# Fitting a minibinder to a WYL domain, mutation by mutation

A binding site built largely from beta strands poses a mixed chemical problem. Its oily side chains favor being covered, while exposed backbone groups and nearby charges need new partners if a binder displaces their water. Here the site belonged to a WYL domain-containing protein from Acinetobacter, and the candidate partner was a 65-residue minibinder. All structures and binding effects described here were computed, and none were measured.

Target sequence: MTIQDRKQITFQYNSKLRTVQPYKLIHHHGSWYLAAVRNDQLQLRAYRLSRIGKDCQIQYHLGQFEPDIEILKQLKNEESIWFGKEKKEIVLSVQHQAAEHFEQRQLFPEQQIMKKNDDGSLIISSRIVHQDQIKSLIRFWIPHVKVISPIELQQSVESDLKSYLEI

Starting binder: MMSIEELMKKYSKAAAVFLRKGYSPEHFSELVEYDKNGKIKFSIVGKILFAIYFGDFEEFLKENQ

Computed backbone of the complex, before any changes:
Amino acid sequence: MTIQDRKQITFQYNSKLRTVQPYKLIHHHGSWYLAAVRNDQLQLRAYRLSRIGKDCQIQYHLGQFEPDIEILKQLKNEESIWFGKEKKEIVLSVQHQAAEHFEQRQLFPEQQIMKKNDDGSLIISSRIVHQDQIKSLIRFWIPHVKVISPIELQQSVESDLKSYLEI
Amino acid sequence: MMSIEELMKKYSKAAAVFLRKGYSPEHFSELVEYDKNGKIKFSIVGKILFAIYFGDFEEFLKENQ
């Protein structure tokens, strides 16, 4: 593969000036994201284009940069915007009313069935990067799916439900 | 406003790169925006795409101001 030199860009993001080495534009759920590495850091990050000011400037006088081949390899097969983030294991209970669905399909990210109880309920695990990745799935299966671990995730789901019910 | 087909003909080099990199053609119109006089200029999407894939695109920007 021929390595092409690329231009750096500068923009305001969350009220701070950023100079970045851009790697890839990703269209994700109707929004554009920029996968880039900050000059003052070596970590790949996602920037939502709607948050980048219209004064985005290409930095011609900084010269070109040579992309890091390991970052390019990571991005070659990546369509997610959750770059480099540590995956965390969550553990869920599935009541018998929904258990068949989980046995027939992988419904949660990296789902594994840990135990099938005598009452037909399941204990399952899932590996996720961010709570928003999983909370919509959990809400779809209420009241038959609850988070056993981490308790903070279950509390967050319960808080959202209380807010919706105005209690 | 130009159709996506018209834009891809006008900017055929950019369109070829856009498609080669796996982007859906339906998003090509997002590379441009129009000023109050209807003149085409590059959007933030277009600017960033060219920063990634076109080393020296200054001449291209001048033609599309």

In the starting model, the binder's fourth helix laid I44, V45, I48, L49 and I52 across a mostly hydrophobic face. Binder Y23, H27 and E30 gathered around target W32. Each mutant was made from, and compared with, the working design, meaning the best one up to that point.

## E30K + K47Q + Y53D + G55A

Binder E30, in helix 3, leaned on target W32 and hydrogen-bonded to it. K47 and Y53 in helix 4 and the loop residue G55 only grazed target I58, R6 and K7, respectively.

This form of the binder was predicted to grip the target far less tightly, and no reliable bound arrangement emerged. Losing the bond to W32 may have contributed, but the four mutations could not be separated.

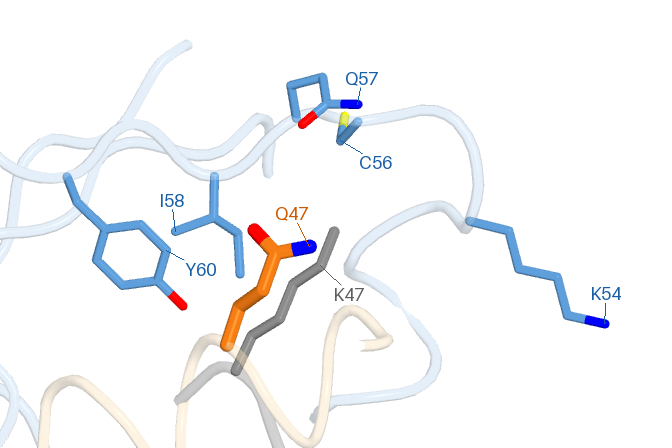
K47Q near target Q57, I58 and Y60, with the old side chain gray, the new one orange and target residues blue. Throughout, dashed lines are the polar contacts of just the one model drawn; the description keeps to bonds found in a majority of the models.

## Y23R + I44M + I48M + F57V

The binder's loop residue Y23 touched target L25 and W32 and hydrogen-bonded to the L25 backbone. I44 met target I52, I48 nestled among target I9, L25, L34 and L49, and F57 in helix 5 brushed target Y60.

Owing to these mutations, the modelled complex weakened greatly, leaving the binder's placement uncertain. Reshaping several hydrophobic contacts while adding a charge probably spoiled the fit.

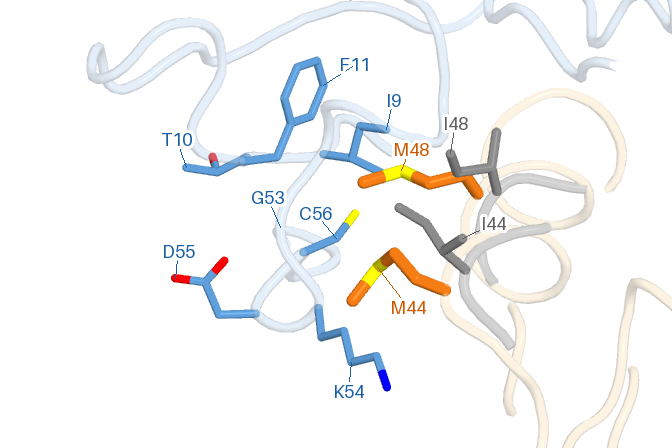
I48M and I44M overlaid on the earlier pose, near target I9, F11 and K54.

## I44V + A51G + I52D + E58D

Binder I52 rested against target P22, Y23 and K24, its backbone bonding to target R6. I44 touched target I52, A51 skimmed the area around target I9, and E58 had no lasting partner.

Introducing this set sharply lowered predicted affinity, and no trustworthy pose remained. Burying aspartate is costly and glycine can loosen a helix, so either may have contributed.

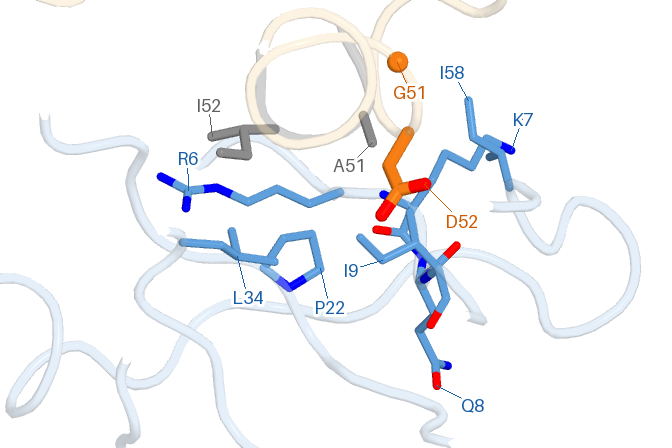
I52D and A51G overlaid on the earlier pose, near target R6, I9 and P22.

## I44L + A51R + I52T + E58K

The same binder positions changed again: the contacting isoleucines 44 and 52, the lightly touching A51 and the unengaged E58.

This mutant's predicted engagement with the target faded severely, again without a dependable pose. Threonine may have covered too little surface, or arginine may have crowded a region near target R6 and K7 that was already positive.

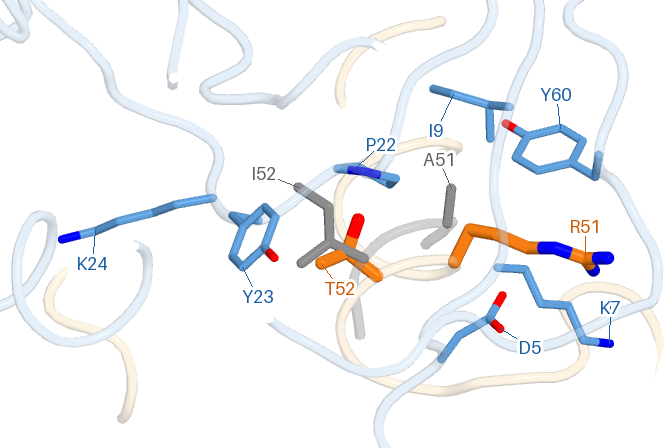
I52T and A51R with target K7, P22, Y23 and K24.

## L49F

Binder L49, in helix 4, lay against target L25. Modeling suggested that, upon L49F, the binder gained affinity for the target.

The phenylalanine kept the L25 contact, and binder F18 in helix 2 now reached target W32. The larger ring plausibly filled this hydrophobic junction better and shifted its neighbors. This mutant became the working design.

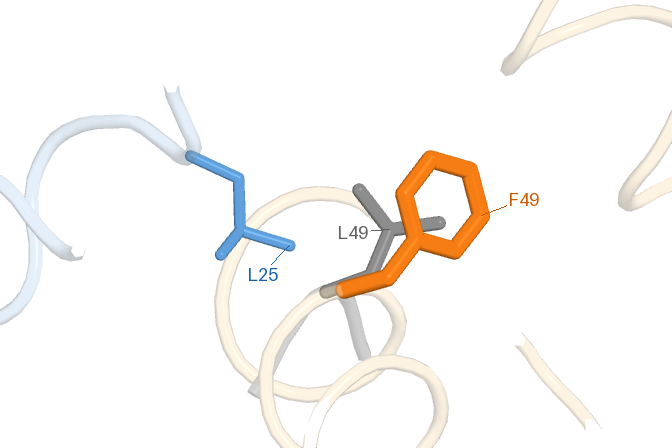
L49F beside target L25.

## G46A + G55S + D56N + F57P

Binder G46 in helix 4 and the loop residues G55 and D56 had no persistent target contacts. F57, at the start of helix 5, now rested on target Y60.

The mutated binder was predicted to grip the target more tightly. S55 touched and hydrogen-bonded to target Q4, and its backbone bonded to target Q64. P57 met target K7 and Y60, N56 grazed K7, and A46 stayed unengaged. Binder E58 and L61 also settled against Y60, and binder I52 regained its backbone bond to target R6.

Replacing glycines and adding proline restricts a backbone, which may have held this segment in a useful shape. All four mutations joined L49F in the working design.

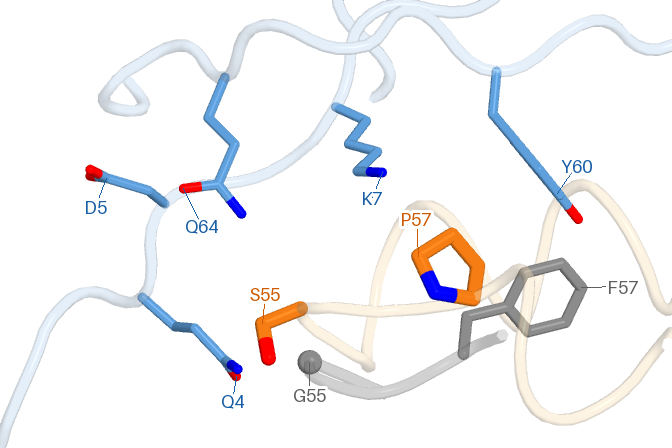
G55S and F57P with target Q4, K7, Y60 and Q64.

## E33M

Binder E33, in the first strand, had no regular partner on the target. With E33M, the modelled complex stayed about as strong as before.

Methionine only brushed target K54 and D55, charged residues that presumably offered it little. The mutation was not kept.

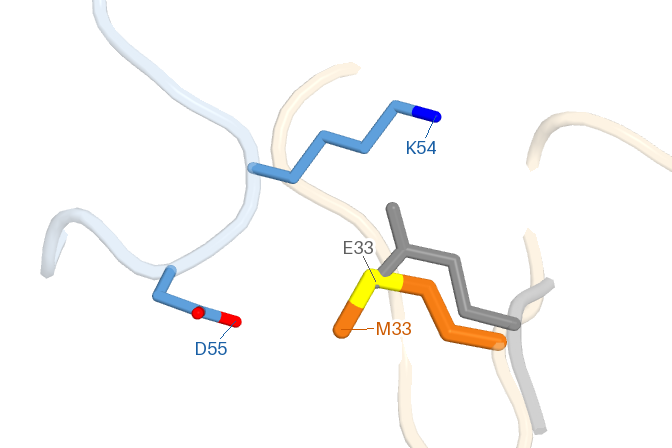
E33M near target K54 and D55.

## A51Y + I52Y + Y53S + L61M

Binder A51 and L61 both touched target Y60, and Y53 skimmed target Q4. I52 spanned target P22 through L25 while bonding to R6.

Introducing these mutations greatly lowered computed affinity. Y51 reached target K7, I9 and Y60, but Y52 kept only P22, M61 scarcely met Y60, and S53 was unengaged. Binder K47, I48 and S55 also lost contacts. The two bulky rings may have propped helix 4 away from the surface.

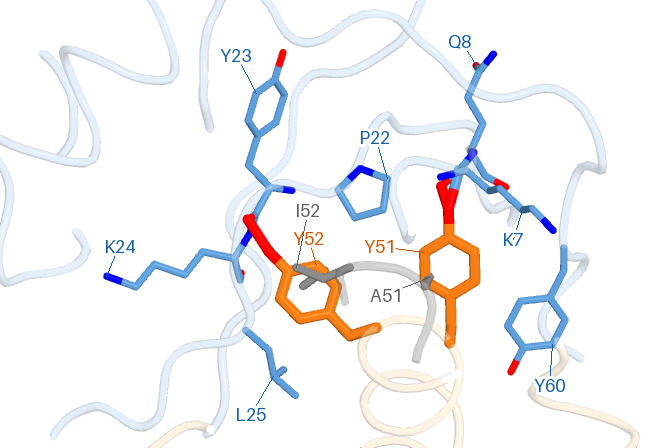
I52Y and A51Y with target K7, P22 and Y60.

## Y23A

Binder Y23 lay against target L25 and W32 and bonded to the L25 backbone. The Y23A mutant's predicted engagement faded sharply.

Alanine made no lasting contact. Binder I48 picked up target L25, but F49 and I52 lost it, and S55 lost its bond to target Q4. The tyrosine therefore seemed to help seat the wider interface.

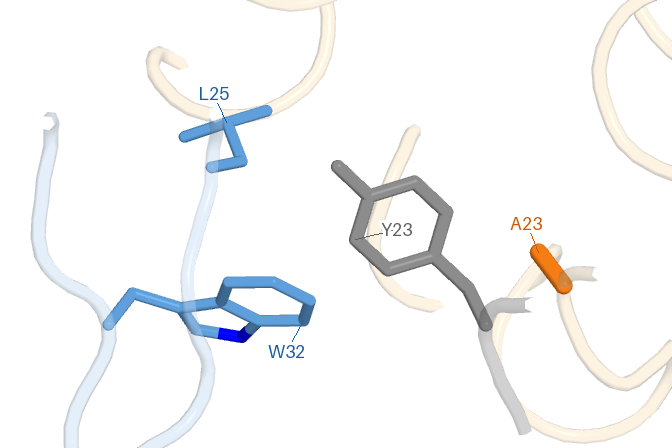
Y23A with target L25 and W32.

## P57R

Binder P57 sat against target K7 and Y60. Modeling suggested that, upon P57R, the binder lost affinity.

Arginine found no stable partner, S55 let go of target Q4, and binder I52 lost its bond to target R6. A looser backbone was a likely cause, perhaps compounded by repulsion from K7.

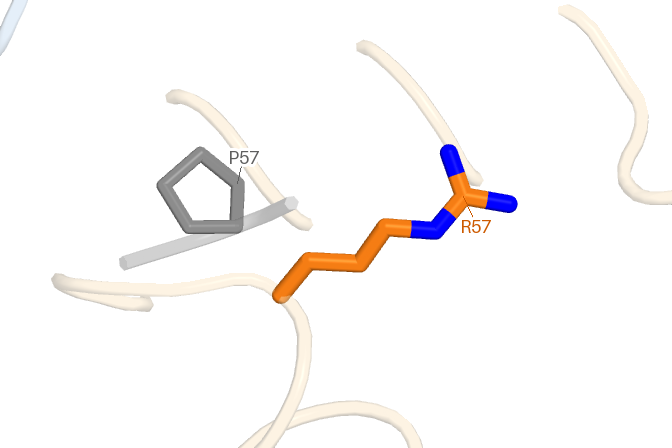
P57R, with the old binder overlaid on the new pose.

## K41E

Binder K41, in the second strand, made no sustained target contact. The K41E form was predicted to grip the target about as tightly.

Glutamate was equally unengaged, which probably explained why reversing the charge mattered so little. The working design kept its lysine.

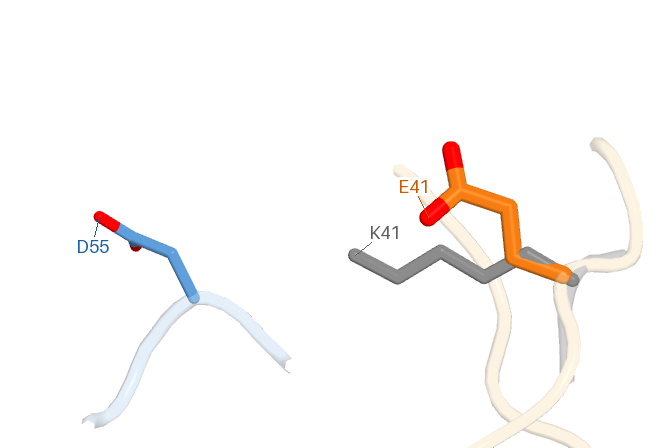
K41E with target D55.

## P57F

This mutation restored the original phenylalanine where the binder's proline touched target K7 and Y60. Owing to P57F, the modelled complex weakened.

The ring kept Y60 but not K7, and S55 lost its packing against target Q4 and its bond to Q64. Contact with target L25 passed from binder I52 to I48. Touching Y60 was apparently only part of proline's contribution, with loop shape another part.

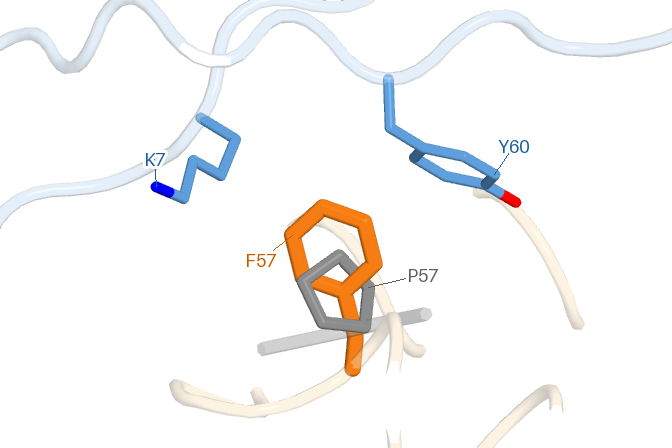
P57F with target K7 and Y60.

## Y23K + F49L + A51I + L61K

Binder Y23 and F49 shared target L25, with Y23 also meeting W32, while A51 and L61 shared target Y60. Introducing this set lowered predicted affinity steeply.

K23 preserved the backbone bond and the W32 contact but no longer nestled against L25. Binder L49 still touched L25, I51 added target I9, and K61 disengaged. Binder K47 and I52 lost their backbone bonds. Poorer hydrophobic cover of L25 and Y60 may explain the drop, though no single mutation could be blamed.

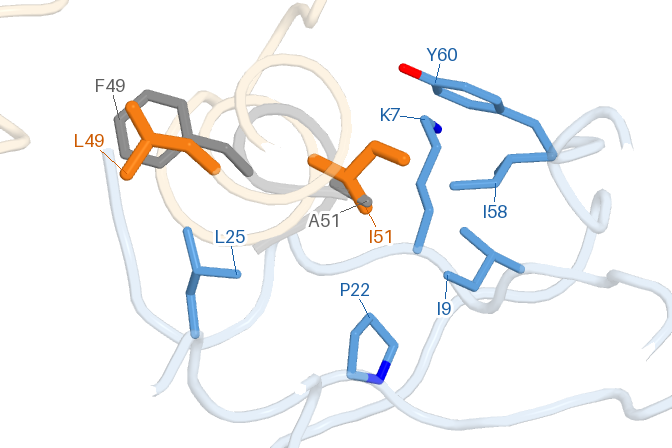
A51I and F49L with target I9, L25 and Y60.

## P57I

Here isoleucine replaced the binder proline lying against target K7 and Y60. The mutant's predicted engagement with the target faded.

I57 only grazed Y60, binder I48 left target I58, and hydrogen bonds to target R6 and Q4 disappeared. Hydrophobicity alone seemed unable to substitute for proline's geometry.

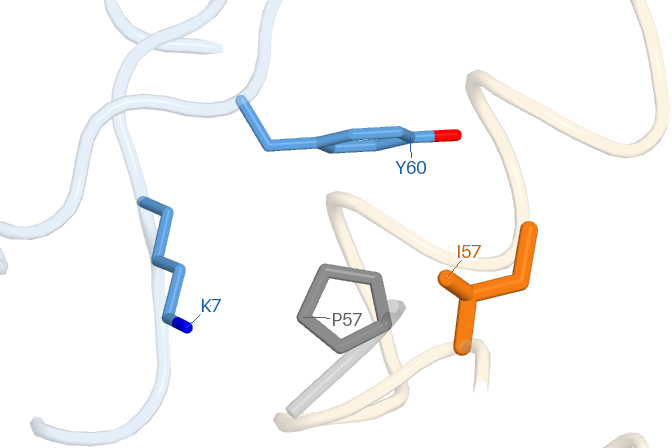
P57I with target K7 and Y60.

## Y23N

Binder Y23 offered a ring to target L25 and W32 and a hydrogen bond to the L25 backbone. Modeling suggested that, upon Y23N, the binder lost affinity.

Asparagine merely brushed W32. Binder I48 gained target I9, but S55 and L61 lost their packing against target Q4 and Y60. Although asparagine can form hydrogen bonds, it was probably too short to take over tyrosine's roles.

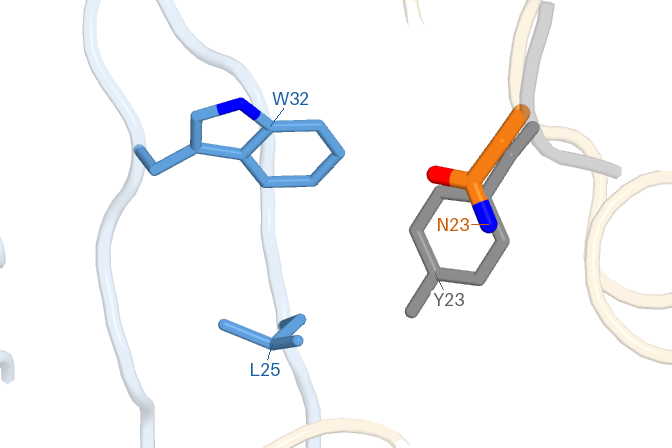
Y23N with target L25 and W32.

## E30I + K47N + E58Q + L61M

Binder E30 bonded to target W32, while K47 lay along target I58 and bonded through its backbone to Y60. E58 and L61 also touched target Y60, and E58 formed a salt bridge with target K7.

This form was predicted to grip the target far less tightly, with no convincing bound arrangement. Removing both the W32 hydrogen bond and the salt bridge was a plausible cause, but neither was tested alone.

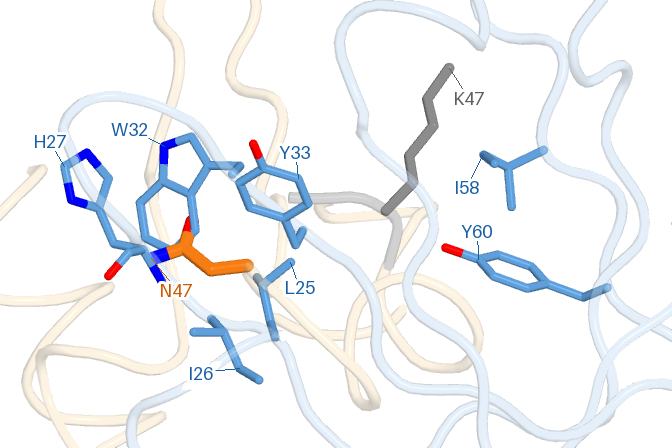
K47N overlaid on the earlier pose, with target W32, I58 and Y60.

## P57Q

Glutamine next replaced binder P57 beside target K7 and Y60. Owing to P57Q, the computed complex weakened.

Q57 held no steady contact, and S55 lost its links to target Q4 and Q64. Because glutamine is neutral, charge repulsion could not be the common explanation at this position. Loss of proline's backbone constraint fitted all four single replacements.

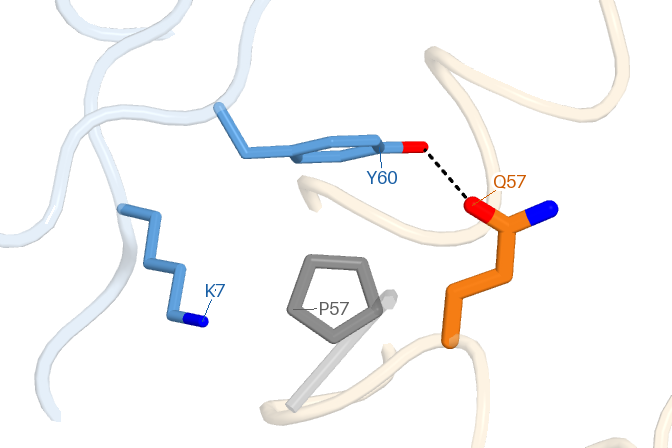
P57Q with target K7 and Y60.

## S12P + H27E + I52L + P57F

Binder S12, in helix 2, had no regular target contact, and binder H27 touched target H27 and W32. I52 covered target P22 through L25 and bonded to R6, while P57 met target K7 and Y60.

Introducing these mutations lowered predicted affinity. E27 kept its neighbors and added a hydrogen bond to target H27, and L52 kept its packing but lost the R6 bond. P12 and F57 were unengaged. Binder F50 and F54 gained contacts with target Y60 and K7, while I48 and S55 lost target I58 and Q4. P57F had been unfavorable alone, and a proline within helix 2 may have added strain.

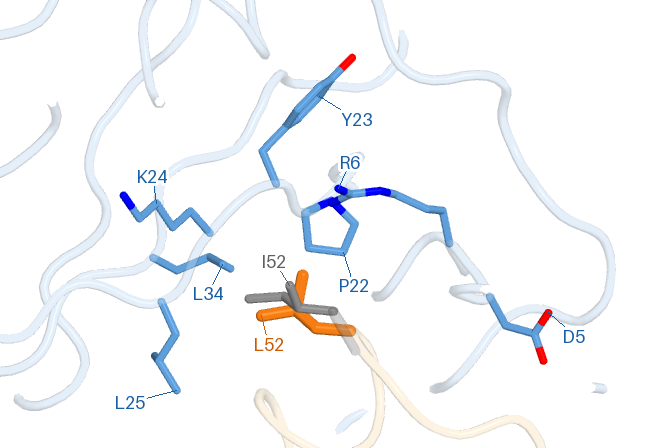
I52L with target R6, P22, Y23, K24 and L25.

## L49F + G46A + G55S + D56N + F57P

The best design carried these five mutations and was predicted to bind far better than the starting binder, with a confidently modelled interface.

Final binder: MMSIEELMKKYSKAAAVFLRKGYSPEHFSELVEYDKNGKIKFSIVAKIFFAIYFSNPEEFLKENQ

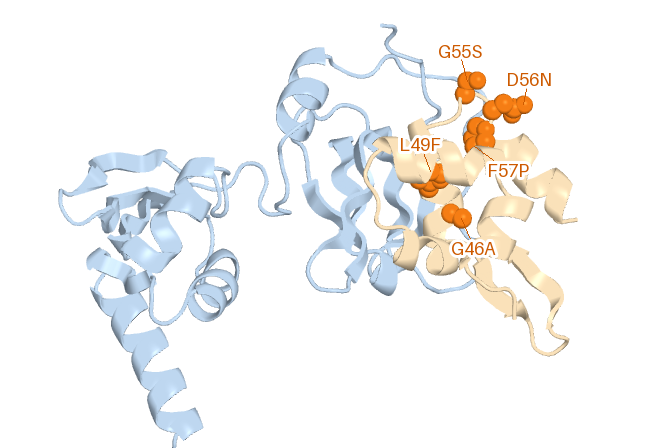
The final complex, with the target pale blue, the binder pale orange and side chains that differ from the start as orange spheres.

## What this target wants from a binder

The predictions favored a hydrophobic helix across the target's strands. Binder I44, V45 and I48 surrounded target L49, while binder I52 covered target P22 through L25. Aromatic side chains suited the patch at target L25 and W32. Phenylalanine outperformed leucine at binder position 49, and tyrosine at 23 combined packing with a hydrogen bond to the target backbone. Binder F18, H27 and E30 completed the cover of W32.

Near target K7 and Y60, the models favored proline at binder position 57, probably because it positioned S55 for target Q4 and Q64. A small A51, an acidic E58, a hydrophobic L61 and the backbone of K47 completed this region, though none was tested alone.

The predictions argued against shrinking binder Y23 or replacing P57. More tentatively, since the evidence came from combined mutations, they disfavored bulk at 51, polar or oversized residues at 52, and the loss of E30. The single changes at binder positions 33 and 41, outside the main interface, made little predicted difference.